The target is a nuclear transport factor 2 family protein from Propionibacteriales, or possibly one domain of it.

Target sequence: MEAAVNKQAAINGYAAFSAMDPEAAMKDISDSILWVVGGNNLLTGEYVGKQAVGDLWMKIVEKGFKTTPREFIAEGDKVVVLCDTELDGELGQTADVLSYDAEGKLVRFDTFGDEAVLDRVFPI

Starting nanobody, numbered sequentially along the chain: QVQLQESGGGLVQPGGSLRLSCAASGSISSFLNIGWYRQPPGKQREWVATIKITGRTDYADSVKGRFAISRDNAKNTVYLQMNDLKPEDTAVYYCNARNFLSNSWGQGTQVTVSS

Co-folded model of the target and the binder:
């Protein structure tokens, strides 16, 4: 979709996640979503589809995950979100890269900067 | 599949109090939201209160100030303290637990507020 539309969808999604609103958090997510987790930890891998993503989200929320978006940068089909994070009491920062389709649905999510924290909180 | 078991219902006079319990077969910290709904006689089920995984609580306007939801993670139990009960609070009360894509219901417990 247009960059401004994608940016607003990202803003709404982060707000809904922070509010723990499951319907709003999933509203703009594609059924074919690919969610990528890096690092070398129990969560590392690719999560395909809303069910897998929802299960992943529950695991990080169970560890007290919080994310505070500081800036949304939209261009083309992508939105980059710069976040301050907390996970299991550990503070961090991420750059999240969100890719949207022509219907304005999130089809891919990549996050960068959280690998060391994830490796410590979800050790192999 | 998590199982939810409500208890603590019964007959109480107007102005009285009851505490409902919802015991889960698994960890309640594994749910995004746990809440209470009620179905009055001859009416549709309506939302009463929610406690989120963050600890935040929300209430229907009809029960604000009279009902309080709380949880005990060590006992895997969520409570609904109901004070200043009124005849219109008469209903079957249901516990509900949900995460991002799943929804579990208990069997219900009857609360009757009557002289």
């Amino acid at each position: 979709m247009e960059a401004a539309v994608n940016k607003q969808a990202a803003i709404n999604g982060y707000a809904a996640f922070s509010a723990m609103d499951p319907e709003a958090a999933m509203k703009d997510i594609s059924d074919s979503i690919l969610w990528v987790v890096g690092g070398n930890n129990l969560l590392t891998g690719e999560y395909v589809g809303k069910q897998a993503v929802g299960d992943l989200w529950m695991k990080i929320v169970e560890k007290g995950f919080k994310t505070t978006p500081r800036e949304f940068i939209a261009e083309g089909d992508k939105v980059v979100v710069l976040c301050d994070t907390e996970l299991d009491g550990e503070l961090g920062q991420t750059a999240d890269v969100l890719s949207y389709d022509a219907e304005g649905k999130l089809v891919r999510f990549d996050t960068f900067g959280d690998e060391a924290v994830l490796d410590r909180v979800f050790p192999i | 599949q998590v199982q939810l078991q409500e208890s603590g219902g019964g007959l109480v006079q107007p102005g009285g109090s009851l505490r409902l319990s919802c015991a889960a077969s698994g960890s309640i910290s594994s749910f995004l939201n746990i809440g209470w709904y009620r179905q009055p006689p001859g009416k549709q089920r309506e939302w009463v209160a929610t406690i989120k995984i963050t600890g935040r609580t929300d209430y229907a306007d009809s029960v604000k100030g009279r009902f309080a939801i709380s949880r005990d993670n060590a006992k895997n139990t969520v409570y609904l303290q109901m004070n200043d009960l009124k005849p219109e609070d008469t209903a079957v009360y249901y516990c509900n637990a949900r995460n991002f894509l799943s929804n579990s219901w208990g069997q219900g417990t009857q609360v009757t507020v009557s002289s």

All structures and binding effects here are computed rather than measured, so experiments could tell a different story.

## Candidate 1: L32I and N33R

The binder takes two neighboring swaps in CDR1, L32I and N33R. Predicted binding is much weaker than for the starting design, which remains the baseline. There, L32 rests against the target's M20, P22 and M58, and N33 hydrogen-bonds to the backbone of M20. Isoleucine branches closer to the main chain than leucine, and arginine is much longer than asparagine, so either could spoil the fit. The candidate has no reliable placement on the target to tell us which.

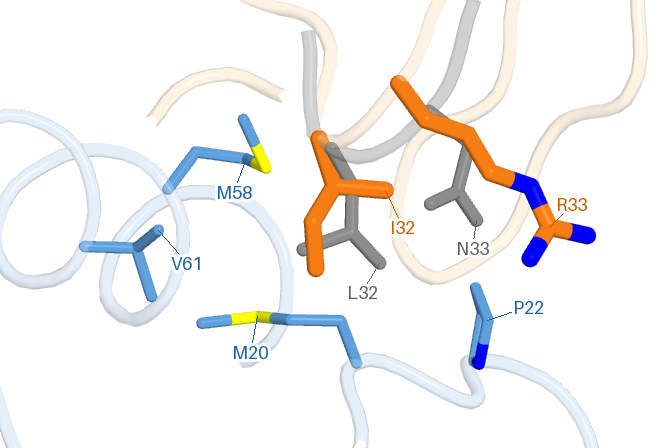
L32I and N33R near M20, P22, M58 and V61, with old side chains in gray, new ones in orange and target residues in blue. Throughout, dashed lines are the polar contacts of just the one model drawn; the text counts only contacts that most of the models share.

## Candidate 2: S29P

S29P, also in CDR1, is expected to reduce affinity sharply and is dropped. The serine only grazes the target's E62, and the proline version cannot be positioned with confidence. So faint a contact hardly explains the loss. Proline restricts the backbone and removes its amide hydrogen, so it may distort the loop that presents the binder's L32 and N33.

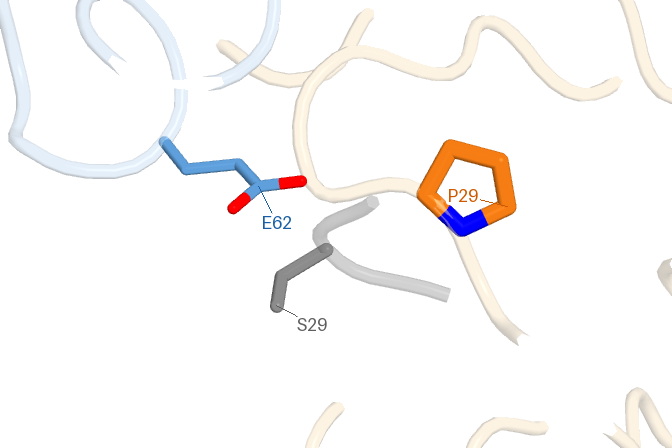
S29P near the target's E62, with the variant laid onto the earlier design's pose.

## Candidate 3: F100W

With F100W in CDR3, predicted binding is stronger, and this becomes the baseline. The phenylalanine sits among the target's F17, P22, A25, M26, W57 and M58, a hydrophobic patch on its helices. Tryptophan keeps those partners and also reaches M20 and G54. Glycine has no side chain and leaves room on a helix surface, so the larger ring probably fills space that phenylalanine leaves empty.

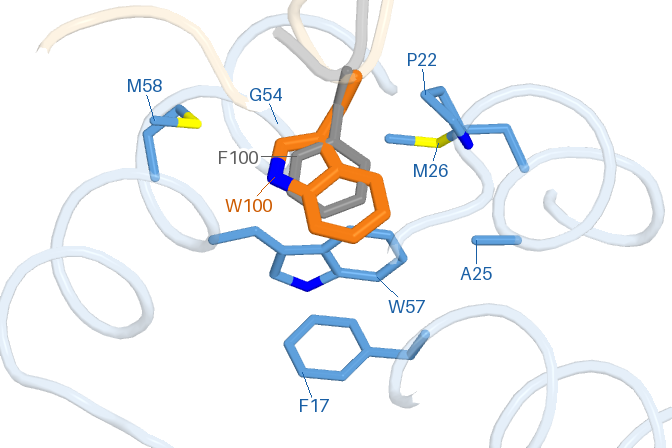
F100W among the target's F17, P22, A25, M26, G54, W57 and M58.

## Candidate 4: L32I and W100Y

Pairing L32I with W100Y makes predicted binding far weaker, so neither is kept. The model finds no convincing arrangement for the complex. In the baseline, both binder residues lie against the target's P22 and M58, so the swaps disturb adjoining parts of one surface. Tyrosine is smaller than tryptophan and could push a hydroxyl into greasy surroundings, but its effect cannot be separated from the isoleucine's.

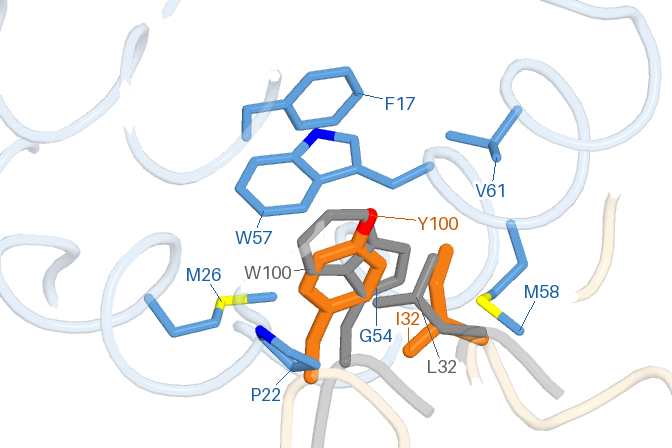
W100Y and L32I with the target's F17, P22, M26, G54, W57, M58 and V61.

## Candidate 5: S30N and I53D

This candidate combines S30N in CDR1 with I53D in CDR2. It is expected to reduce affinity greatly, and the baseline stands. Beforehand, S30 skims the target's M58 and E62, while I53 leans on V61. Afterward the binder's position is uncertain. Aspartate would put a negative charge against a nonpolar valine and near the acidic E62, a plausible cost, though S30N may contribute too.

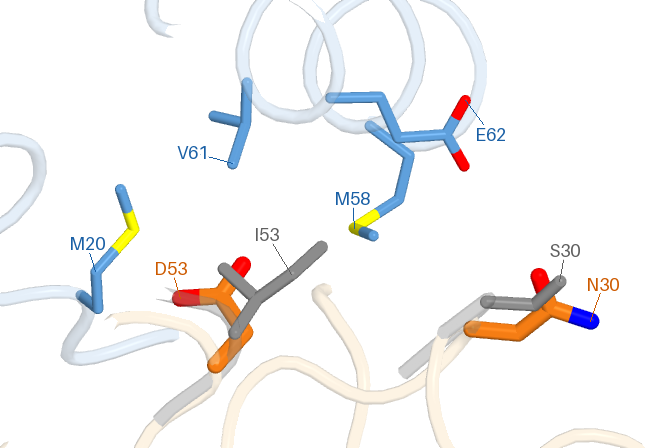
I53D and S30N near the target's M20, M58, V61 and E62.

## Candidate 6: F31L and T57I

F31L in CDR1 and T57I in CDR2 together are expected to enhance affinity, and both are carried forward. Their own contacts do not explain why. Binder residue 31 just brushes the target's M58 as either side chain, and binder residue 57 makes no lasting contact before or after. Nearby, the binder's T54 gains contact with the target's M20, which may reflect a small shift in how the loops sit.

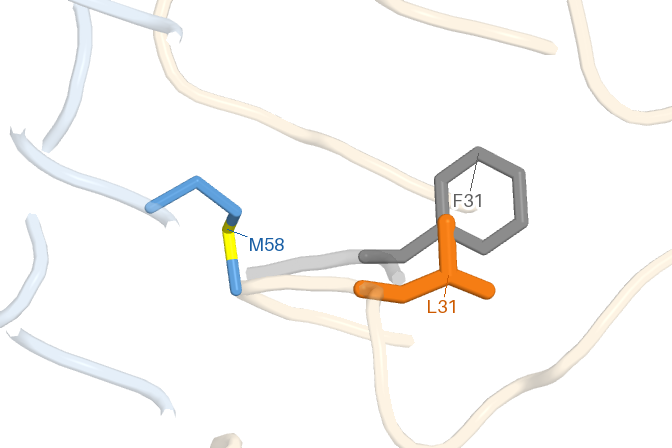
F31L beside the target's M58.

## Candidate 7: L32V and T54I

For L32V with T54I in CDR2, predicted binding is much weaker, and the pair is discarded. Valine still meets the target's M20 and P22, and isoleucine meets M20 as threonine does. Elsewhere, the binder's W100 picks up the target's M26, while its S30 loses a hydrogen bond to E62. These modest changes do not account well for so large a drop. The shorter valine may fit more loosely despite having the same neighbors.

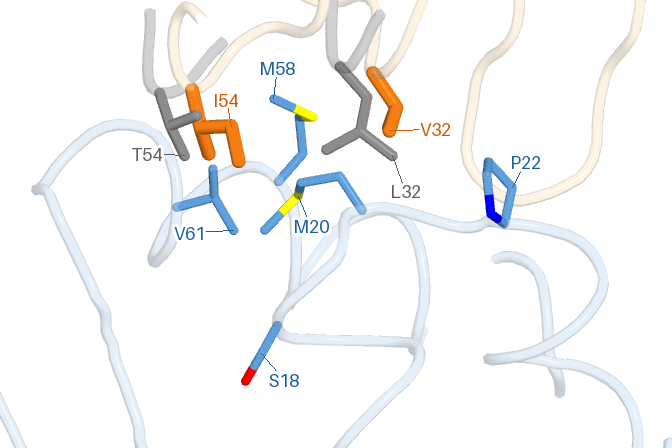
L32V and T54I with the target's S18, M20, P22, M58 and V61.

## Candidate 8: L32I and L101I

Two leucines become isoleucine, L32I in CDR1 and L101I in CDR3. Predicted binding is weaker, so both leucines stay. I32 adds the target's M58 to M20 and P22, while I101 keeps M26 and K50 but no longer reaches Q51. The binder also loses the hydrogen bonds from S30 to E62 and from N33 to the M20 backbone. Leucine and isoleucine have identical atoms, so the difference probably lies in shape, with a branch near the backbone nudging neighbors out of position.

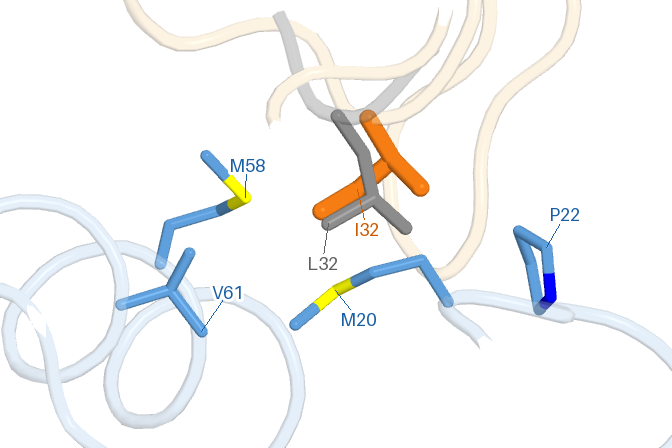
L32I with the target's M20, P22, M58 and V61.

## Candidate 9: L32W and W100L

L32W and W100L exchange the two side chains. The result is expected to reduce affinity severely and is not kept. No trustworthy pose emerges. Leucine is probably too small to cover the tryptophan's patch around the target's F17, G54 and W57, while tryptophan may crowd M20 and P22 from position 32. Keeping the same overall hydrophobic content is evidently not enough.

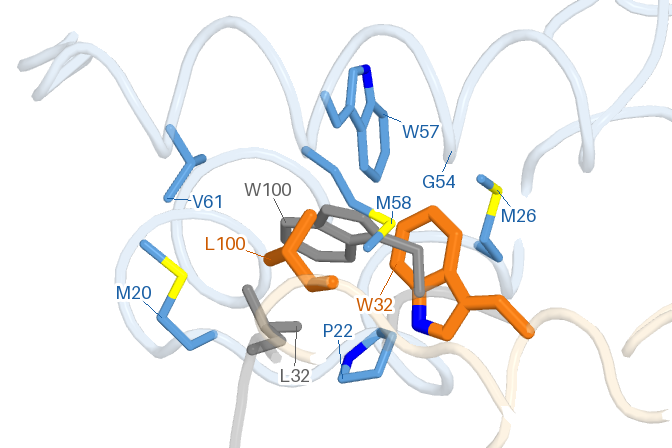
W100L and L32W with the target's M20, P22, M26, G54, W57, M58 and V61.

## Candidate 10: R98K and W100F

Both swaps, R98K and W100F, fall in CDR3. Predicted binding is weaker and the baseline is unchanged. Lysine still lies against the target's P22 but lacks arginine's salt bridge to E23. Phenylalanine gives up M20, A25 and G54 while touching M26 and V61, and the binder's N99 gains M58. The smaller ring is a reasonable suspect given candidate 3, although the missing salt bridge may also matter.

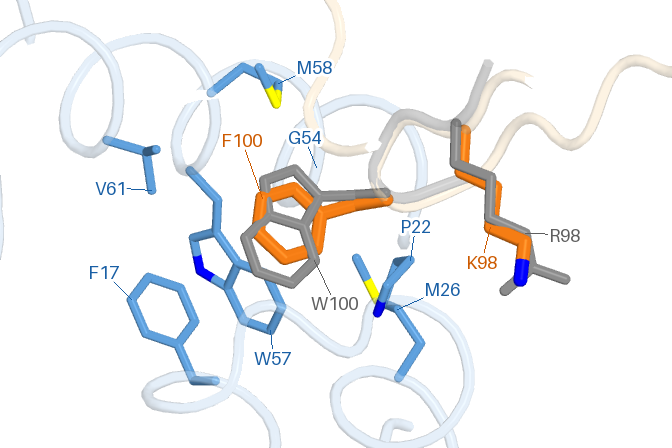
W100F and R98K with the target's F17, P22, M26, G54, W57, M58 and V61.

## Candidate 11: K52Y and R98K

Here K52Y in CDR2 accompanies R98K. Predicted binding is stronger, giving a new baseline with both swaps. K52 hydrogen-bonds to the backbone of the target's A19, whereas tyrosine lies against M20 in the adjoining loop. Aromatic rings pair well with methionine, which may outweigh the lost bond. This time K98 keeps both the P22 contact and the E23 salt bridge, so lysine can fill arginine's role. Neither swap can claim the gain alone, and it comes even though the binder's S30 loses its bond to E62.

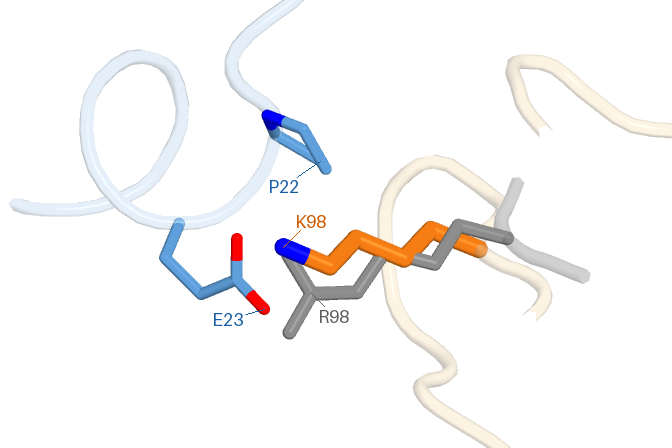
R98K beside the target's P22 and E23.

## Candidate 12: S29T and T54I

S29T with T54I is expected to reduce affinity and is set aside. T29 now grazes the target's E62, which serine does not steadily reach, and I54 presses on M20 where threonine only brushes it. However, the binder's I53 loses its contact with V61. One reading is that a closer approach at position 54 draws its neighbor away from the target.

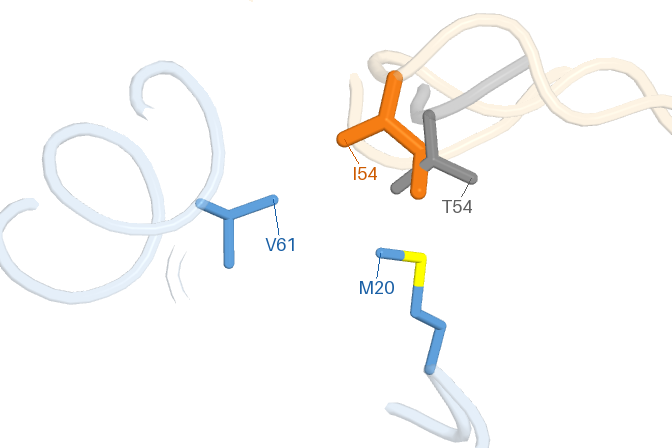
T54I near the target's M20 and V61.

## Candidate 13: L32Y

L32Y alone leaves predicted binding far weaker, and leucine is retained. The leucine nestles against the target's M20, P22 and M58, but with tyrosine the binder has no dependable placement. A rigid ring with a polar tip probably does not fit there. Since the smaller valine and the similarly sized isoleucine also appear only in weaker candidates, the site seems to select for leucine's particular shape.

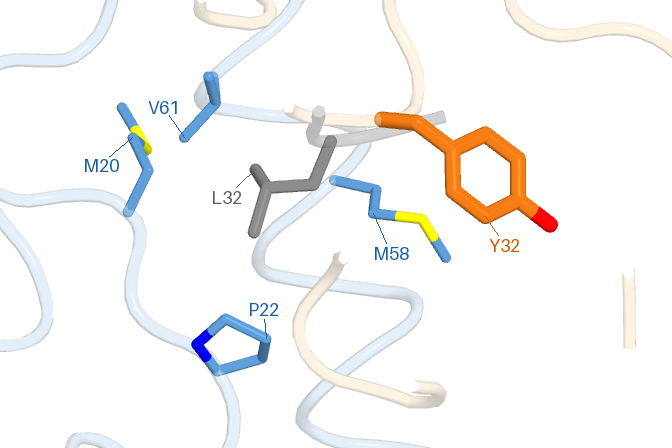
L32Y with the target's M20, P22, M58 and V61.

## Candidate 14: T54I and N99S

When T54I is paired with N99S in CDR3, predicted binding is weaker, so the baseline holds. Isoleucine again makes fuller contact with the target's M20. N99 lightly touches P22 and M58, and the shorter serine keeps only the touch on P22. That small loss explains little. T54I recurs in weaker candidates with different partners, which casts suspicion on it without isolating it.

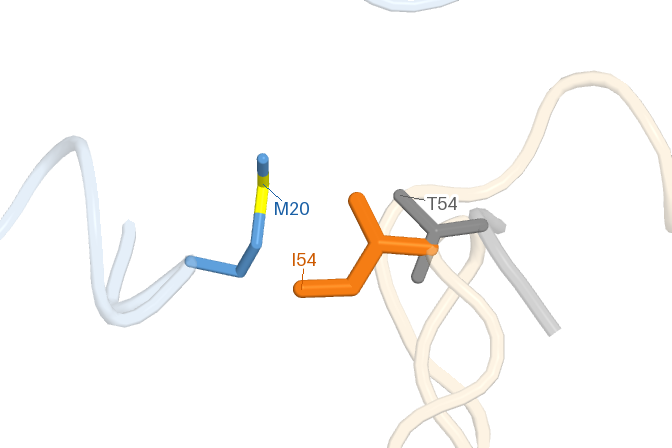
T54I beside the target's M20.

## Candidate 15: W100V

The single swap W100V is expected to cut affinity drastically and is rejected. Tryptophan spans the target's F17, P22, A25, G54, W57 and M58, whereas the valine version cannot be confidently placed. Valine is hydrophobic but short, and probably leaves most of this patch uncovered. That agrees with candidate 3, where enlarging the side chain helps.

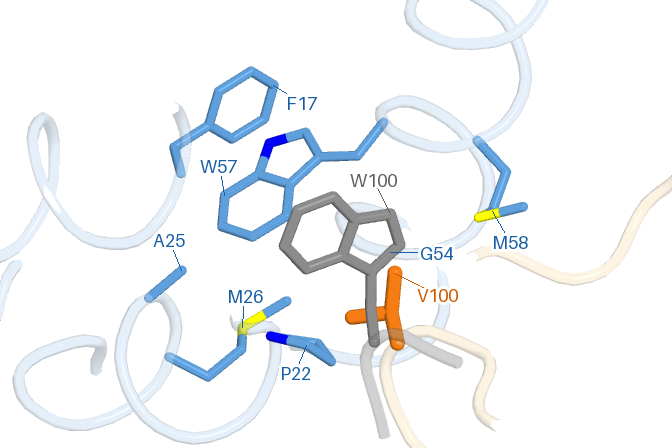
W100V among the target's F17, P22, A25, M26, G54, W57 and M58.

## Candidate 16: N33T and I53Y

With N33T and I53Y, predicted binding is much weaker, and neither swap is adopted. Y53 keeps isoleucine's contact with the target's V61 and adds M20. T33, however, has no consistent contact, so the hydrogen bond to the M20 backbone is gone. Threonine is probably too short to replace the asparagine amide, though the bulky tyrosine could share the blame.

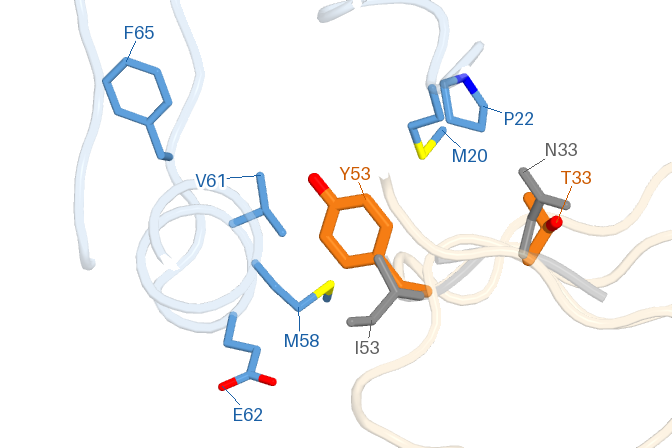
I53Y and N33T with the target's M20, P22, M58, V61, E62 and F65.

## What the target wants from a binder

The best design is candidate 11, which carries F31L, K52Y, T57I, R98K and F100W. Its predicted binding is much stronger than the starting design's, and its modeled interface is moderately confident.

Final sequence: QVQLQESGGGLVQPGGSLRLSCAASGSISSLLNIGWYRQPPGKQREWVATIYITGRIDYADSVKGRFAISRDNAKNTVYLQMNDLKPEDTAVYYCNAKNWLSNSWGQGTQVTVSS

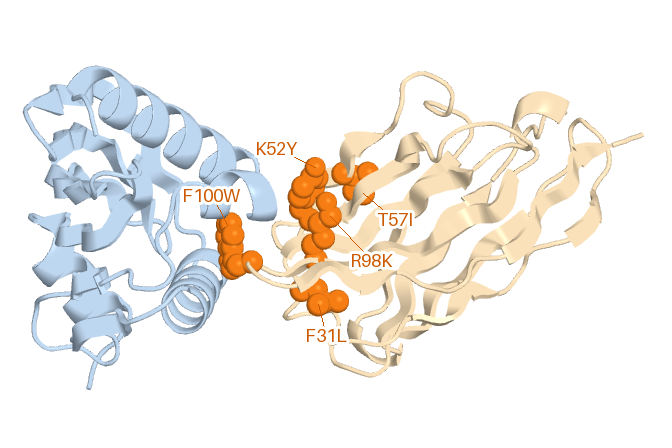
The whole final complex, with the target in pale blue, the binder in pale orange and side chains that differ from the start as orange spheres.

The predictions favor a large aromatic side chain at binder position 100, with tryptophan the best of those tried, covering the target's F17, P22, A25, G54, W57 and M58. They favor leucine at position 32, against M20, P22 and M58. Around these, the best design sets Y52 against the target's M20, I53 against V61, and L101 against M26, K50 and Q51.

Polar contacts complete this largely hydrophobic interface. The binder's N33 bonds to the target's M20 backbone, and every candidate that changes it or loses that bond has weaker predicted binding, though always with two swaps in play. The target's E23 takes a salt bridge from the binder's K98 and a hydrogen bond from N103, which suggests keeping a positive charge at 98.

The clearest things to avoid in the binder are proline at 29, tyrosine at 32 and a small side chain such as valine at 100. Paired swaps also argue, less firmly, against other replacements at 32, aspartate or tyrosine at 53, and isoleucine at 54 or 101. Added hydrophobic contact alone does not reliably improve predicted binding, and it seems to help only when the side chain's shape suits its site.